# Design review: an antibody Fv against ClpS

A loop proline, cradled by the starting antibody's CDR-H2, is the most distinctive residue of this site on the ATP-dependent Clp protease adapter protein ClpS from Actinomycetes.

Target sequence: MTAESAPGTRSQAQVLERPQTTRRWCTVVHDDPVNTMSYVTWVFRSYFGFSKAVARARMLEVHTRGRAVVSRGARERMEVDVAAMHSYGLRATLEPLGADGEPGSDPAGAGA

Starting Fv: VH: QITLKESGPTLVKPTQTLTLTCTVSGFSLTIYNVHWIRQPPGKALEWLGVITNRGQTAYNAAFMSRLTITKDNSKNQVVLTMNNMDPVDTATYYCARDTRTPSYFAYWGQGTLVTVSS VL: DIQMTQSPSSLSASVGDRVTITCKASQDIDEALAWYQQKPGKAPKLLIYDASTRHTGVPDRFSGSGYGTDFTFTISSLQPEDIATYFCQQYFLQPLTFGQGTKLEIK

The predicted pose of the binder on its target:
């Protein structure tokens, strides 16, 4: 679906341009040999406000899959989250989201 | 059945390098982490370090300068190397598998006593 | 490093007695605490993890409680085979650290 809209001085029904292509980004936490599973779970609860169950699920993803997405959003917000993870001693990267909403895939296309 | 077994010399002279091998069975080193832990006679256990399923290592800072942990996944072996042994390093050395969540140990080797003396 | 201080260092009790051992962490470790039993010449045996969860096959006379810094291990009715040293371990931060142990004897 490739609706184009032209902003301007018209009714809301006339503004159908695809939103600005601000790339959505994510914070990815990676497995490391130093930070224990208990500590990583605590960091996720403390910083992101996750419930214990959600924090543990993300921590298990990090451990079993080597990495987990812990937040998604605008680049500037994700830079803050990545810096926060570094301040807790975790390994984290800022990664662009692809068309499927996951890191490491192609960017969302302008259409087919 | 999950087993771990430590092997290597039981007597080492001061300044020599200790090499211990942990041979594992019943689980894959590509899935689980293995730790080395020692116990001086009559004293508390001391955690030495870990090698992860991905081959990354972390060491207790007190031993880091003289400690190396390596593994060979295909041989089911985890190797501890500790340089510059001293009589205070006399201890029973264990390898243990963590449960992946969290780092507590349901599976231990039988342990091997290493005596460091002239 | 997180220090684990265990009390008492030794105790003597009779069969059927309730036995209590405490472990104090030098900082908050949530529930990241395990209890072990160790008999002479043997590797430690895991009894309790996450402060209060019994490991598979551990008799229900063994229990644990606590959160944060103060933890308690209890044997509700001491049996002759419970002669051993008991110790705690924290797994909140590396290095993983262990209590010095409590030697339990039967009168």
């Amino acid at each position: 679906m490739t609706a184009e809209s032209a902003p301007g001085t018209r009714s809301q029904a006339q503004v159908l341009e695809r939103p600005q292509t601000t790339r959505r980004w994510c914070t990815v936490v990676h497995d490391d040999p130093v930070n224990t599973m208990s500590y990583v779970t605590w960091v996720f609860r403390s910083y992101f406000g996750f419930s214990k169950a959600v924090a543990r699920a993300r921590m298990l993803e990090v451990h079993t899959r080597g990495r987990a997405v812990v937040s998604r959003g605008a680049r500037e917000r994700m830079e803050v989250d990545v810096a926060a993870m570094h301040s807790y001693g975790l390994r984290a990267t800022l990664e662009p989201l692809g068309a499927d909403g996951e890191p490491g895939s192609d960017p969302a296309g302008a259409g087919a | 059945q999950i087993t771990l077994k430590e092997s290597g010399p039981t007597l080492v002279k001061p300044t020599q390098t200790l090499t211990l091998t942990c041979t594992v069975s019943g689980f894959s080193l590509t899935i689980y982490n293995v730790h080395w832990i020692r116990q001086p006679p009559g004293k508390a256990l001391e955690w030495l370090g870990v090698i992860t399923n991905r081959g990354q290592t972390a060491y207790n800072a007190a031993f880091m300068s003289r400690l190396t942990i390596t593994k060979d996944n295909s041989k089911n072996q985890v190797v501890l190397t500790m340089n510059n042994m001293d009589p205070v390093d006399t201890a029973t050395y264990y390898c243990a598998r963590d449960t992946r969540t969290p780092s507590y140990f349901a599976y231990w080797g039988q342990g091997t006593l290493v005596t460091v003396s002239s | 490093d997180i220090q684990m201080t265990q009390s008492p260092s030794s105790l003597s009790a009779s069969v059927g007695d309730r036995v209590t051992i405490t472990c104090k962490a030098s900082q908050d470790i949530d529930e990241a605490l395990a209890w072990y039993q160790q008999k002479p010449g043997k590797a430690p045996k895991l009894l309790i993890y996450d402060a209060s969860t019994r490991h598979t096959g551990v008799p229900d006379r063994f229990s644990g409680s606590g959160y944060g810094t103060d933890f308690t291990f209890t044997i509700s009715s001491l049996q002759p085979e419970d002669i051993a040293t008991y110790f705690c371990q924290q797994y909140f931060l590396q290095p993983l650290t262990f209590g010095q142990g409590t030697k339990l004897e039967i009168k």

All structures and outcomes here are computed predictions, with no experimental confirmation. Binder residues are labelled VH or VL and numbered sequentially along each chain, not by an antibody scheme.

## VH Thr101 to Trp

With VH Thr101 to Trp, the binder's predicted hold on the target loosens sharply. The CDR-H3 threonine rests against target Arg56, whereas the tryptophan candidate cannot be placed reliably. The indole may be too bulky here.

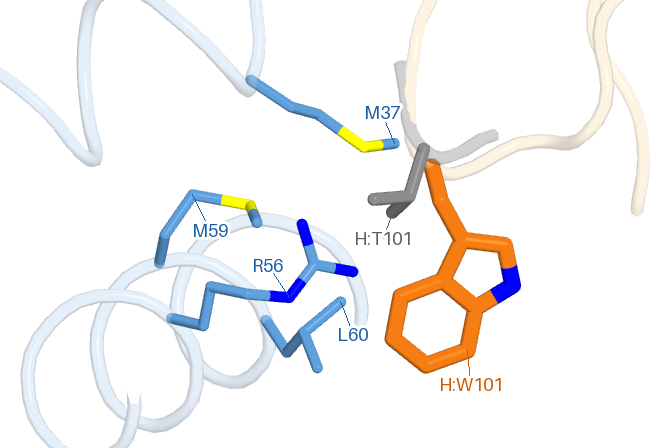
VH Thr101 to Trp, with the old side chain gray, the new one orange, and target Met37, Arg56, Met59 and Leu60 blue. Throughout, dashed lines are the polar contacts of just the one model drawn; the text goes by what most predictions agree on, which may be fewer bonds.

## VL Tyr91 to His

VL Tyr91 to His is a predicted improvement on the starting design and becomes the current lead. The CDR-L3 tyrosine hydrogen-bonds through its backbone to target Thr36. Histidine engages target Ser38 through both backbone and side chain, and VL Asp30 gains contact with target Trp42. The smaller polar ring probably suits the serine hydroxyl.

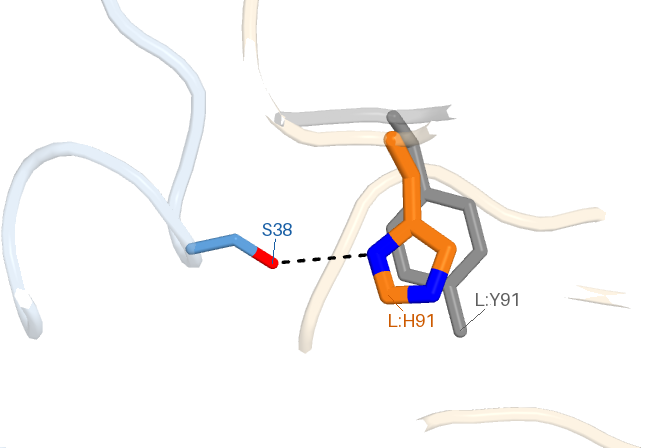
VL Tyr91 to His beside target Ser38.

## VH Arg100 to Pro

VH Arg100 to Pro makes the modelled Fv bind better and is carried forward. Either residue at this CDR-H3 position only grazes the target around Met37, Leu60 and His63. The gains lie elsewhere: the VH Ile31 backbone hydrogen-bonds to target His63, while VH Asn53 lies against that histidine and bonds to its backbone. Proline may stiffen CDR-H3 or free space, letting neighbouring loops settle.

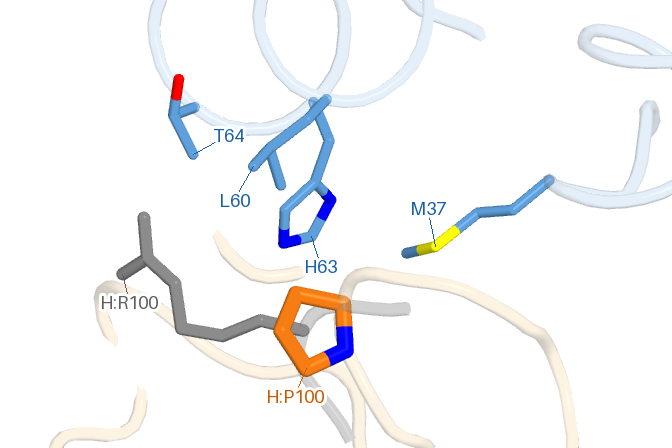
VH Arg100 to Pro with target Met37, Leu60, His63 and Thr64.

## VH Thr52 to Asn and VL Phe92 to Tyr

When VH Thr52 to Asn and VL Phe92 to Tyr are both present, the expected hold is far weaker. In the current lead, VH Thr52 touches target Pro33, and VL Phe92 nestles against target Tyr39 and Trp42 while its backbone bonds to target Thr36. The candidate has no dependable binding arrangement. Added polarity could disturb either patch, but neither mutation can be blamed alone.

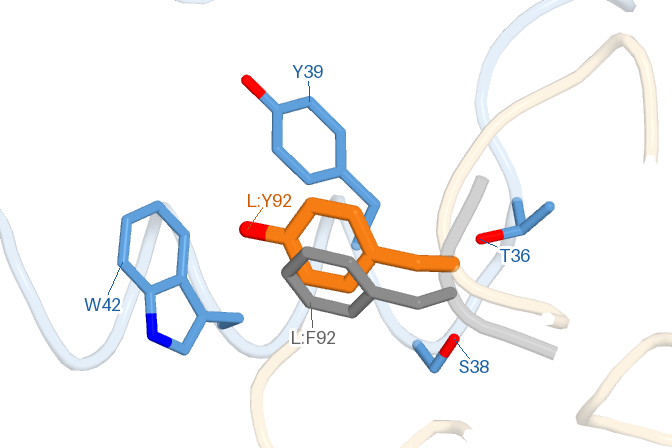
VL Phe92 to Tyr with target Thr36, Ser38, Tyr39 and Trp42.

## VH Thr52 to Phe and VH Ala58 to Met

Pairing VH Thr52 to Phe with VH Ala58 to Met is a large predicted regression. Both original CDR-H2 residues sit against target Pro33, and the alanine also meets target Val34. No trustworthy complex emerges with the larger pair. Crowding is plausible, though their separate effects are unknown.

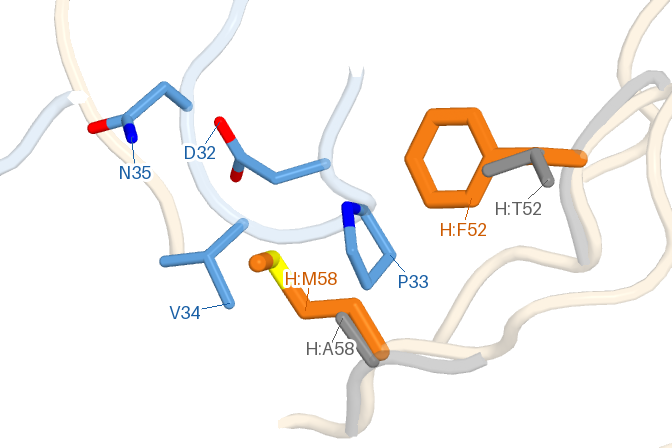
VH Thr52 to Phe and VH Ala58 to Met, laid onto the earlier design's pose, with target Asp32, Pro33, Val34 and Asn35.

## VH Asn33 to Arg and VH Thr101 to Ser

Together, VH Asn33 to Arg and VH Thr101 to Ser improve predicted binding, and both join the current lead. The CDR-H1 asparagine only skims target Met37 and His63. Arginine forms a salt bridge with target Asp31, bonds to the backbone of target Asp32 and leans on target His63.

Meanwhile, VH Ser101 gives up the threonine's contact with target Arg56, and VH Asn53 stops packing against target His63. A long cationic side chain reaching an acidic loop is the likelier source of the gain, but this candidate does not separate the mutations.

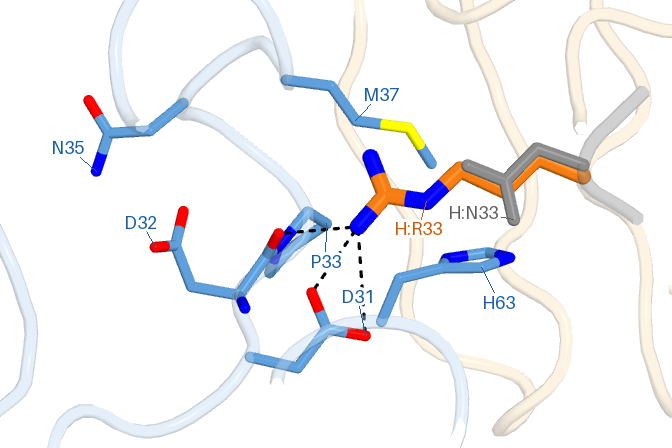
VH Asn33 to Arg with target Asp31, Asp32, Met37 and His63.

## VH Gln56 to Arg and VH Pro100 to Phe

With VH Gln56 to Arg and VH Pro100 to Phe, the computed hold loosens greatly. The CDR-H2 arginine keeps glutamine's contact with target Pro33 but approaches the like charge of target Arg91. Phenylalanine meets target Leu60 and Thr64, whereas the current lead's proline has no consistent partner. Repulsion, bulk or both could be responsible.

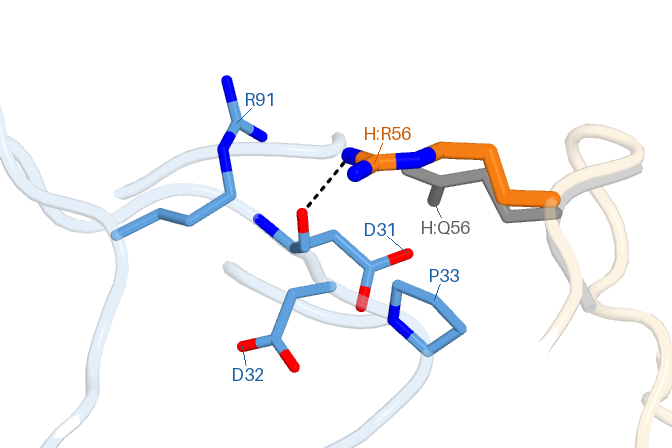
VH Gln56 to Arg with target Asp31, Asp32, Pro33 and Arg91.

## VH Pro100 to Phe

VH Pro100 to Phe alone falls far behind the current lead in predicted binding. Unlike proline, the aromatic ring presses on target His63 and Thr64, and VH Pro102 gains contact with target Ser38. These added contacts do not explain the loss. Proline's compactness or backbone constraint may matter more than direct packing.

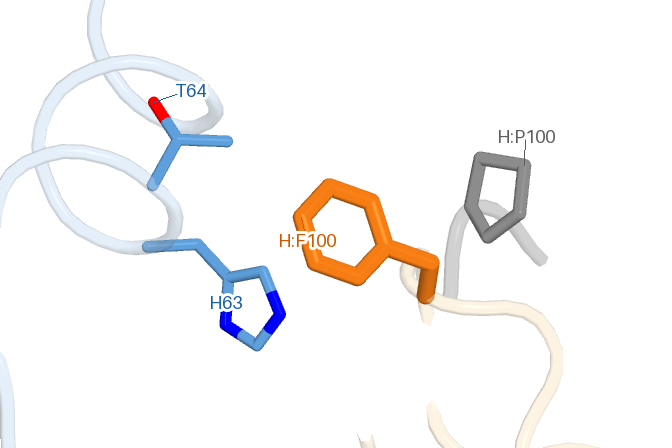
VH Pro100 to Phe beside target His63 and Thr64.

## VH Gln56 to Arg

VH Gln56 to Arg alone makes the modelled Fv bind worse, though less severely than VH Pro100 to Phe. Contact with target Pro33 survives, so the likely cost is replacing a neutral amide with a positive charge near target Arg91.

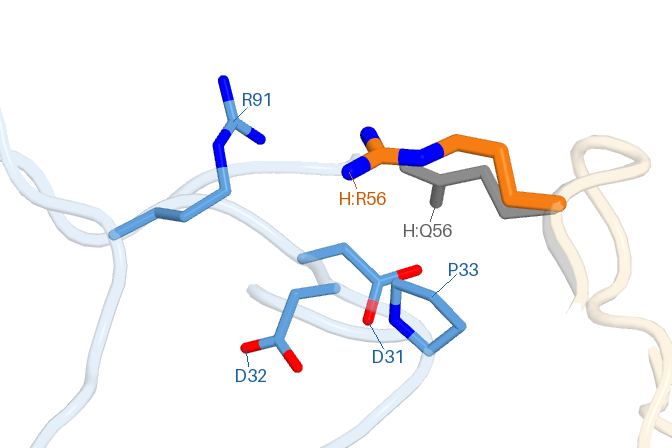
VH Gln56 to Arg shown with target Pro33 and Arg91.

## VH Arg54 to Glu

Once VH Arg54 to Glu is present, the predicted hold weakens drastically. This CDR-H2 arginine forms a salt bridge with target Asp31 and hydrogen-bonds to the backbone of target His63 and Thr64. Glutamate loses these interactions and puts a negative charge near the aspartate, probably turning attraction into repulsion.

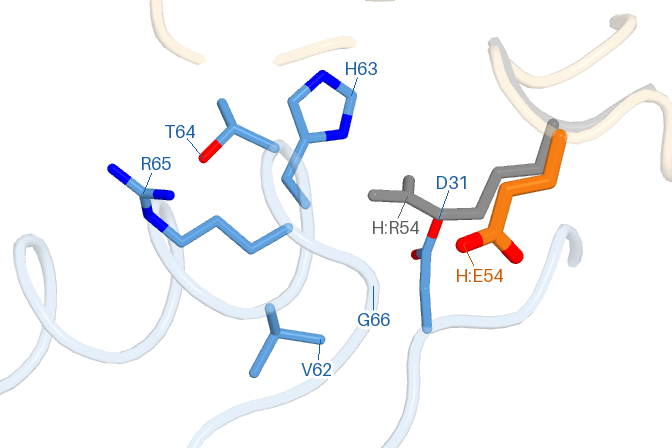
VH Arg54 to Glu with target Asp31, His63, Thr64 and Arg65.

## VH Asn53 to Leu and VH Pro100 to Phe

Combining VH Asn53 to Leu with VH Pro100 to Phe is a large computed step back. Leucine in CDR-H2, like asparagine, only brushes target Asp31 and His63, while phenylalanine adds contact with target Leu60 and Thr64. Phenylalanine alone already gives a large loss, so leucine's own effect is unclear.

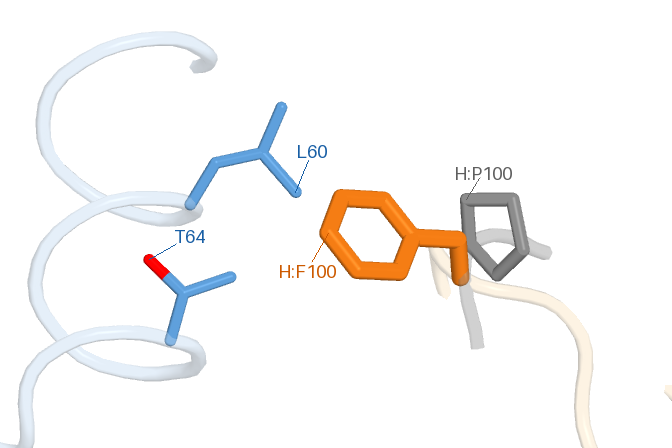
VH Pro100 to Phe beside target Leu60 and Thr64.

## VL Asp50 to Gln

VL Asp50 to Gln makes predicted binding much worse. The CDR-L2 aspartate has no stable target partner, and glutamine scarcely reaches target Arg56, so direct contacts do not explain the result. A longer-range attraction to that arginine may be lost.

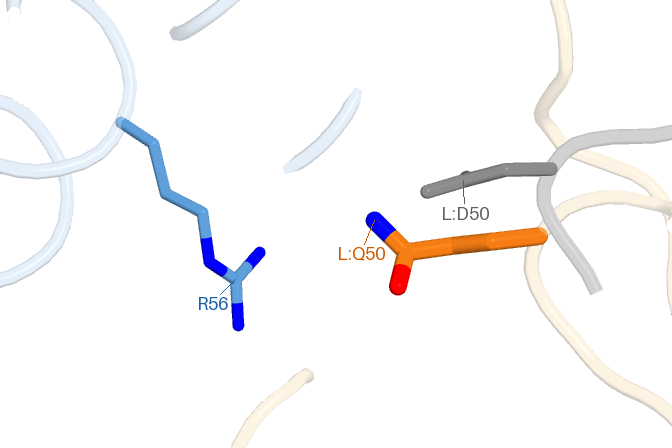
VL Asp50 to Gln with target Arg56.

## VH Arg33 to His

With VH Arg33 to His, the hold is expected to loosen sharply. Histidine stays against target His63 and hydrogen-bonds to it, but loses the links to target Asp31 and Asp32. VH Arg54 gains contact with target Arg65, while VL His91 loses a backbone bond to target Thr36 that it makes in the current lead. The new contacts apparently cannot replace those lost.

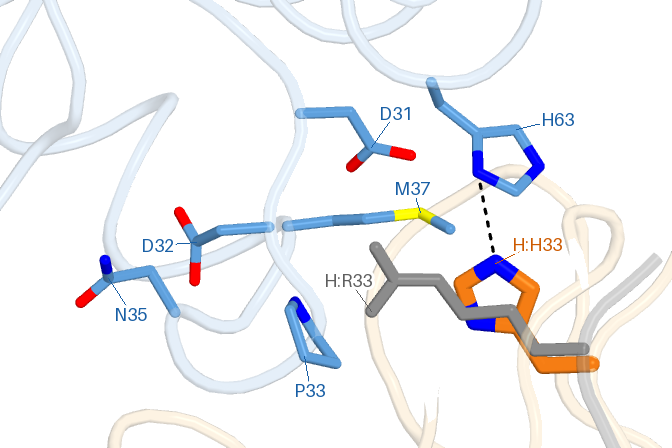
VH Arg33 to His with target Asp31, Asp32 and His63.

## VH Arg33 to Pro

VH Arg33 to Pro is a major predicted regression. Proline still touches target His63 but offers neither a charge for target Asp31 nor a hydrogen-bond donor for the backbone of target Asp32. Packing alone seems insufficient here.

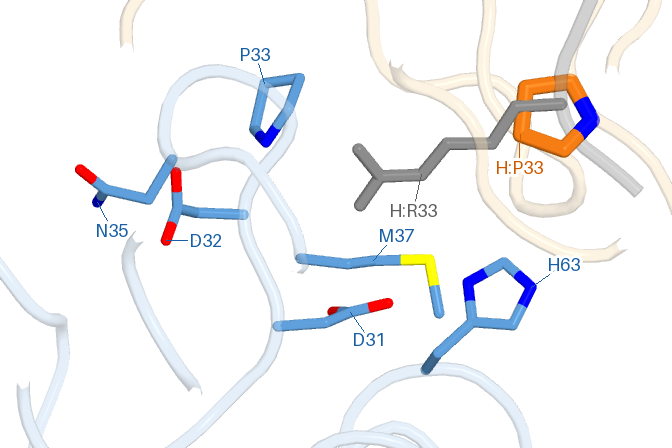
VH Arg33 to Pro with target Asp31, Asp32 and His63.

## VH Arg33 to Ser

VH Arg33 to Ser makes the modelled Fv bind far less well. Only a glancing contact with target His63 remains. Serine can donate a hydrogen bond, but it is uncharged and probably too short to reach the acidic loop.

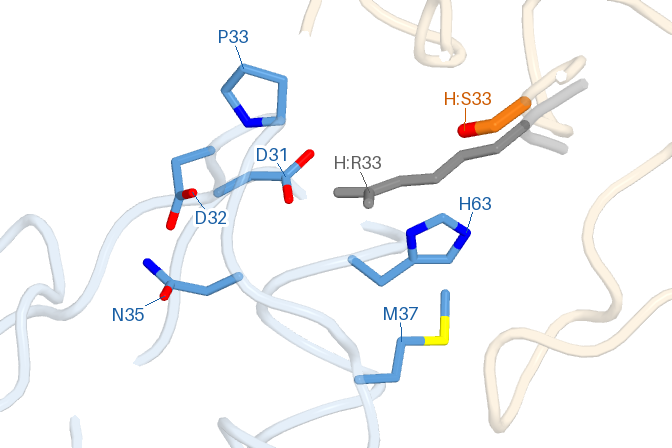
VH Arg33 to Ser with target Asp31, Asp32 and His63.

## VH Gln56 to Arg and VL Thr53 to Ser

When VH Gln56 to Arg accompanies VL Thr53 to Ser, the predicted hold loosens. Arginine again keeps contact with target Pro33 while nearing target Arg91. Neither threonine nor serine at the CDR-L2 position engages the target consistently. The outcome resembles that of the arginine alone, suggesting that serine changes little.

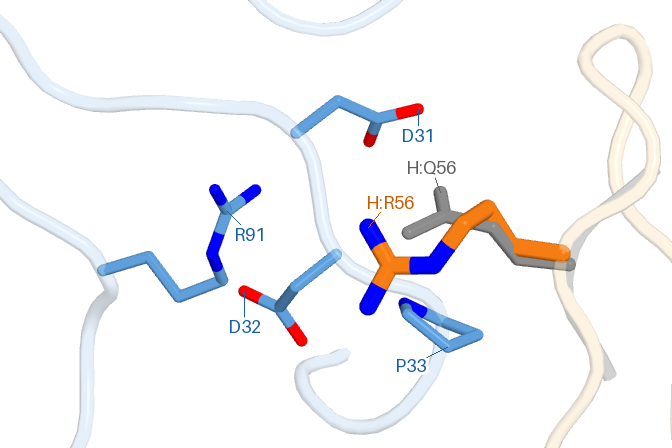
VH Gln56 to Arg alongside target Asp31, Asp32, Pro33 and Arg91.

## VH Arg33 to Val

VH Arg33 to Val drops far below the current lead in computed binding. Valine loses the bonds to target Asp31 and Asp32 and hardly meets target His63. A short hydrophobic side chain appears no more suitable than a short polar one.

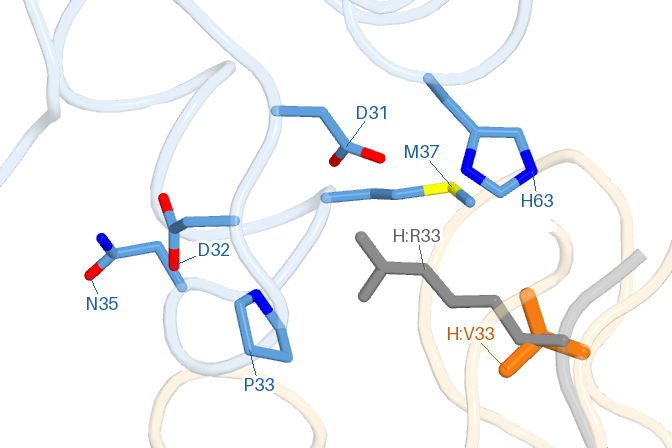
VH Arg33 to Val with target Asp31, Asp32 and His63.

## VH Arg54 to Asn

VH Arg54 to Asn makes predicted binding far worse. The salt bridge to target Asp31 and the bonds to the backbone of target His63 and Thr64 vanish, with nothing lasting in their place. Since a neutral replacement also fares badly, repulsion is probably only part of glutamate's problem here, and arginine's own interactions seem to matter.

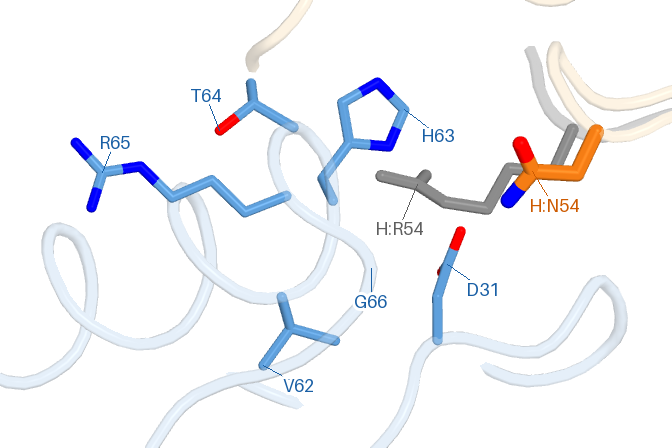
VH Arg54 to Asn with target Asp31, His63, Thr64 and Arg65.

## The final design and what ClpS wants

The best design carries VL Tyr91 to His, VH Arg100 to Pro, VH Asn33 to Arg and VH Thr101 to Ser. It is predicted to bind far better than the start, with a confidently modelled interface.

Final Fv: VH: QITLKESGPTLVKPTQTLTLTCTVSGFSLTIYRVHWIRQPPGKALEWLGVITNRGQTAYNAAFMSRLTITKDNSKNQVVLTMNNMDPVDTATYYCARDTPSPSYFAYWGQGTLVTVSS VL: DIQMTQSPSSLSASVGDRVTITCKASQDIDEALAWYQQKPGKAPKLLIYDASTRHTGVPDRFSGSGYGTDFTFTISSLQPEDIATYFCQQHFLQPLTFGQGTKLEIK

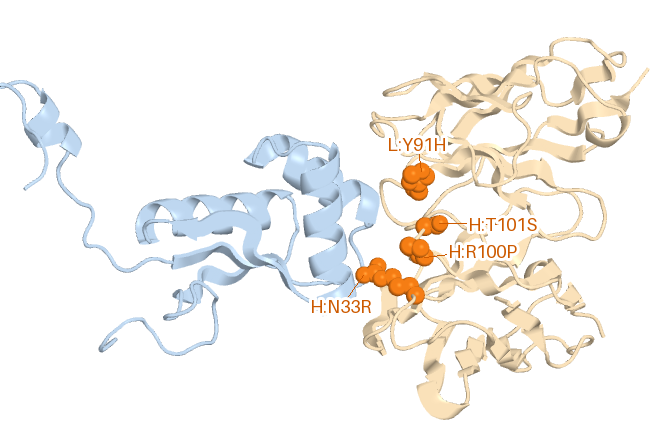
The whole final complex, with the target pale blue, the binder pale orange and side chains that differ from the start as orange spheres.

Above all, the predictions favor VH Arg33 and VH Arg54, whose long cationic side chains converge on target Asp31 and bond to nearby backbone. Every replacement tried for either is far worse. They also favor polar VL His91 against target Ser38 and compact, rigid VH Pro100, which seems to help indirectly.

The favored interface keeps small VH Thr52 and VH Ala58 and neutral VH Gln56 around target Pro33, with aromatic VL Phe92 against target Tyr39 and Trp42. Of these, only VH Gln56 is tested alone. VL Glu31 pairs with target Lys52, VL Leu93 meets target Tyr39 and VL Gln94 bonds to the backbone of target Pro33, though none is varied.

The predictions argue against positive charge near target Arg91, large aromatics at VH positions 100 and 101, and neutralizing VL Asp50, even though it makes no lasting contact. On this site, they reward matched charges and well-placed hydrogen bonds over added bulk.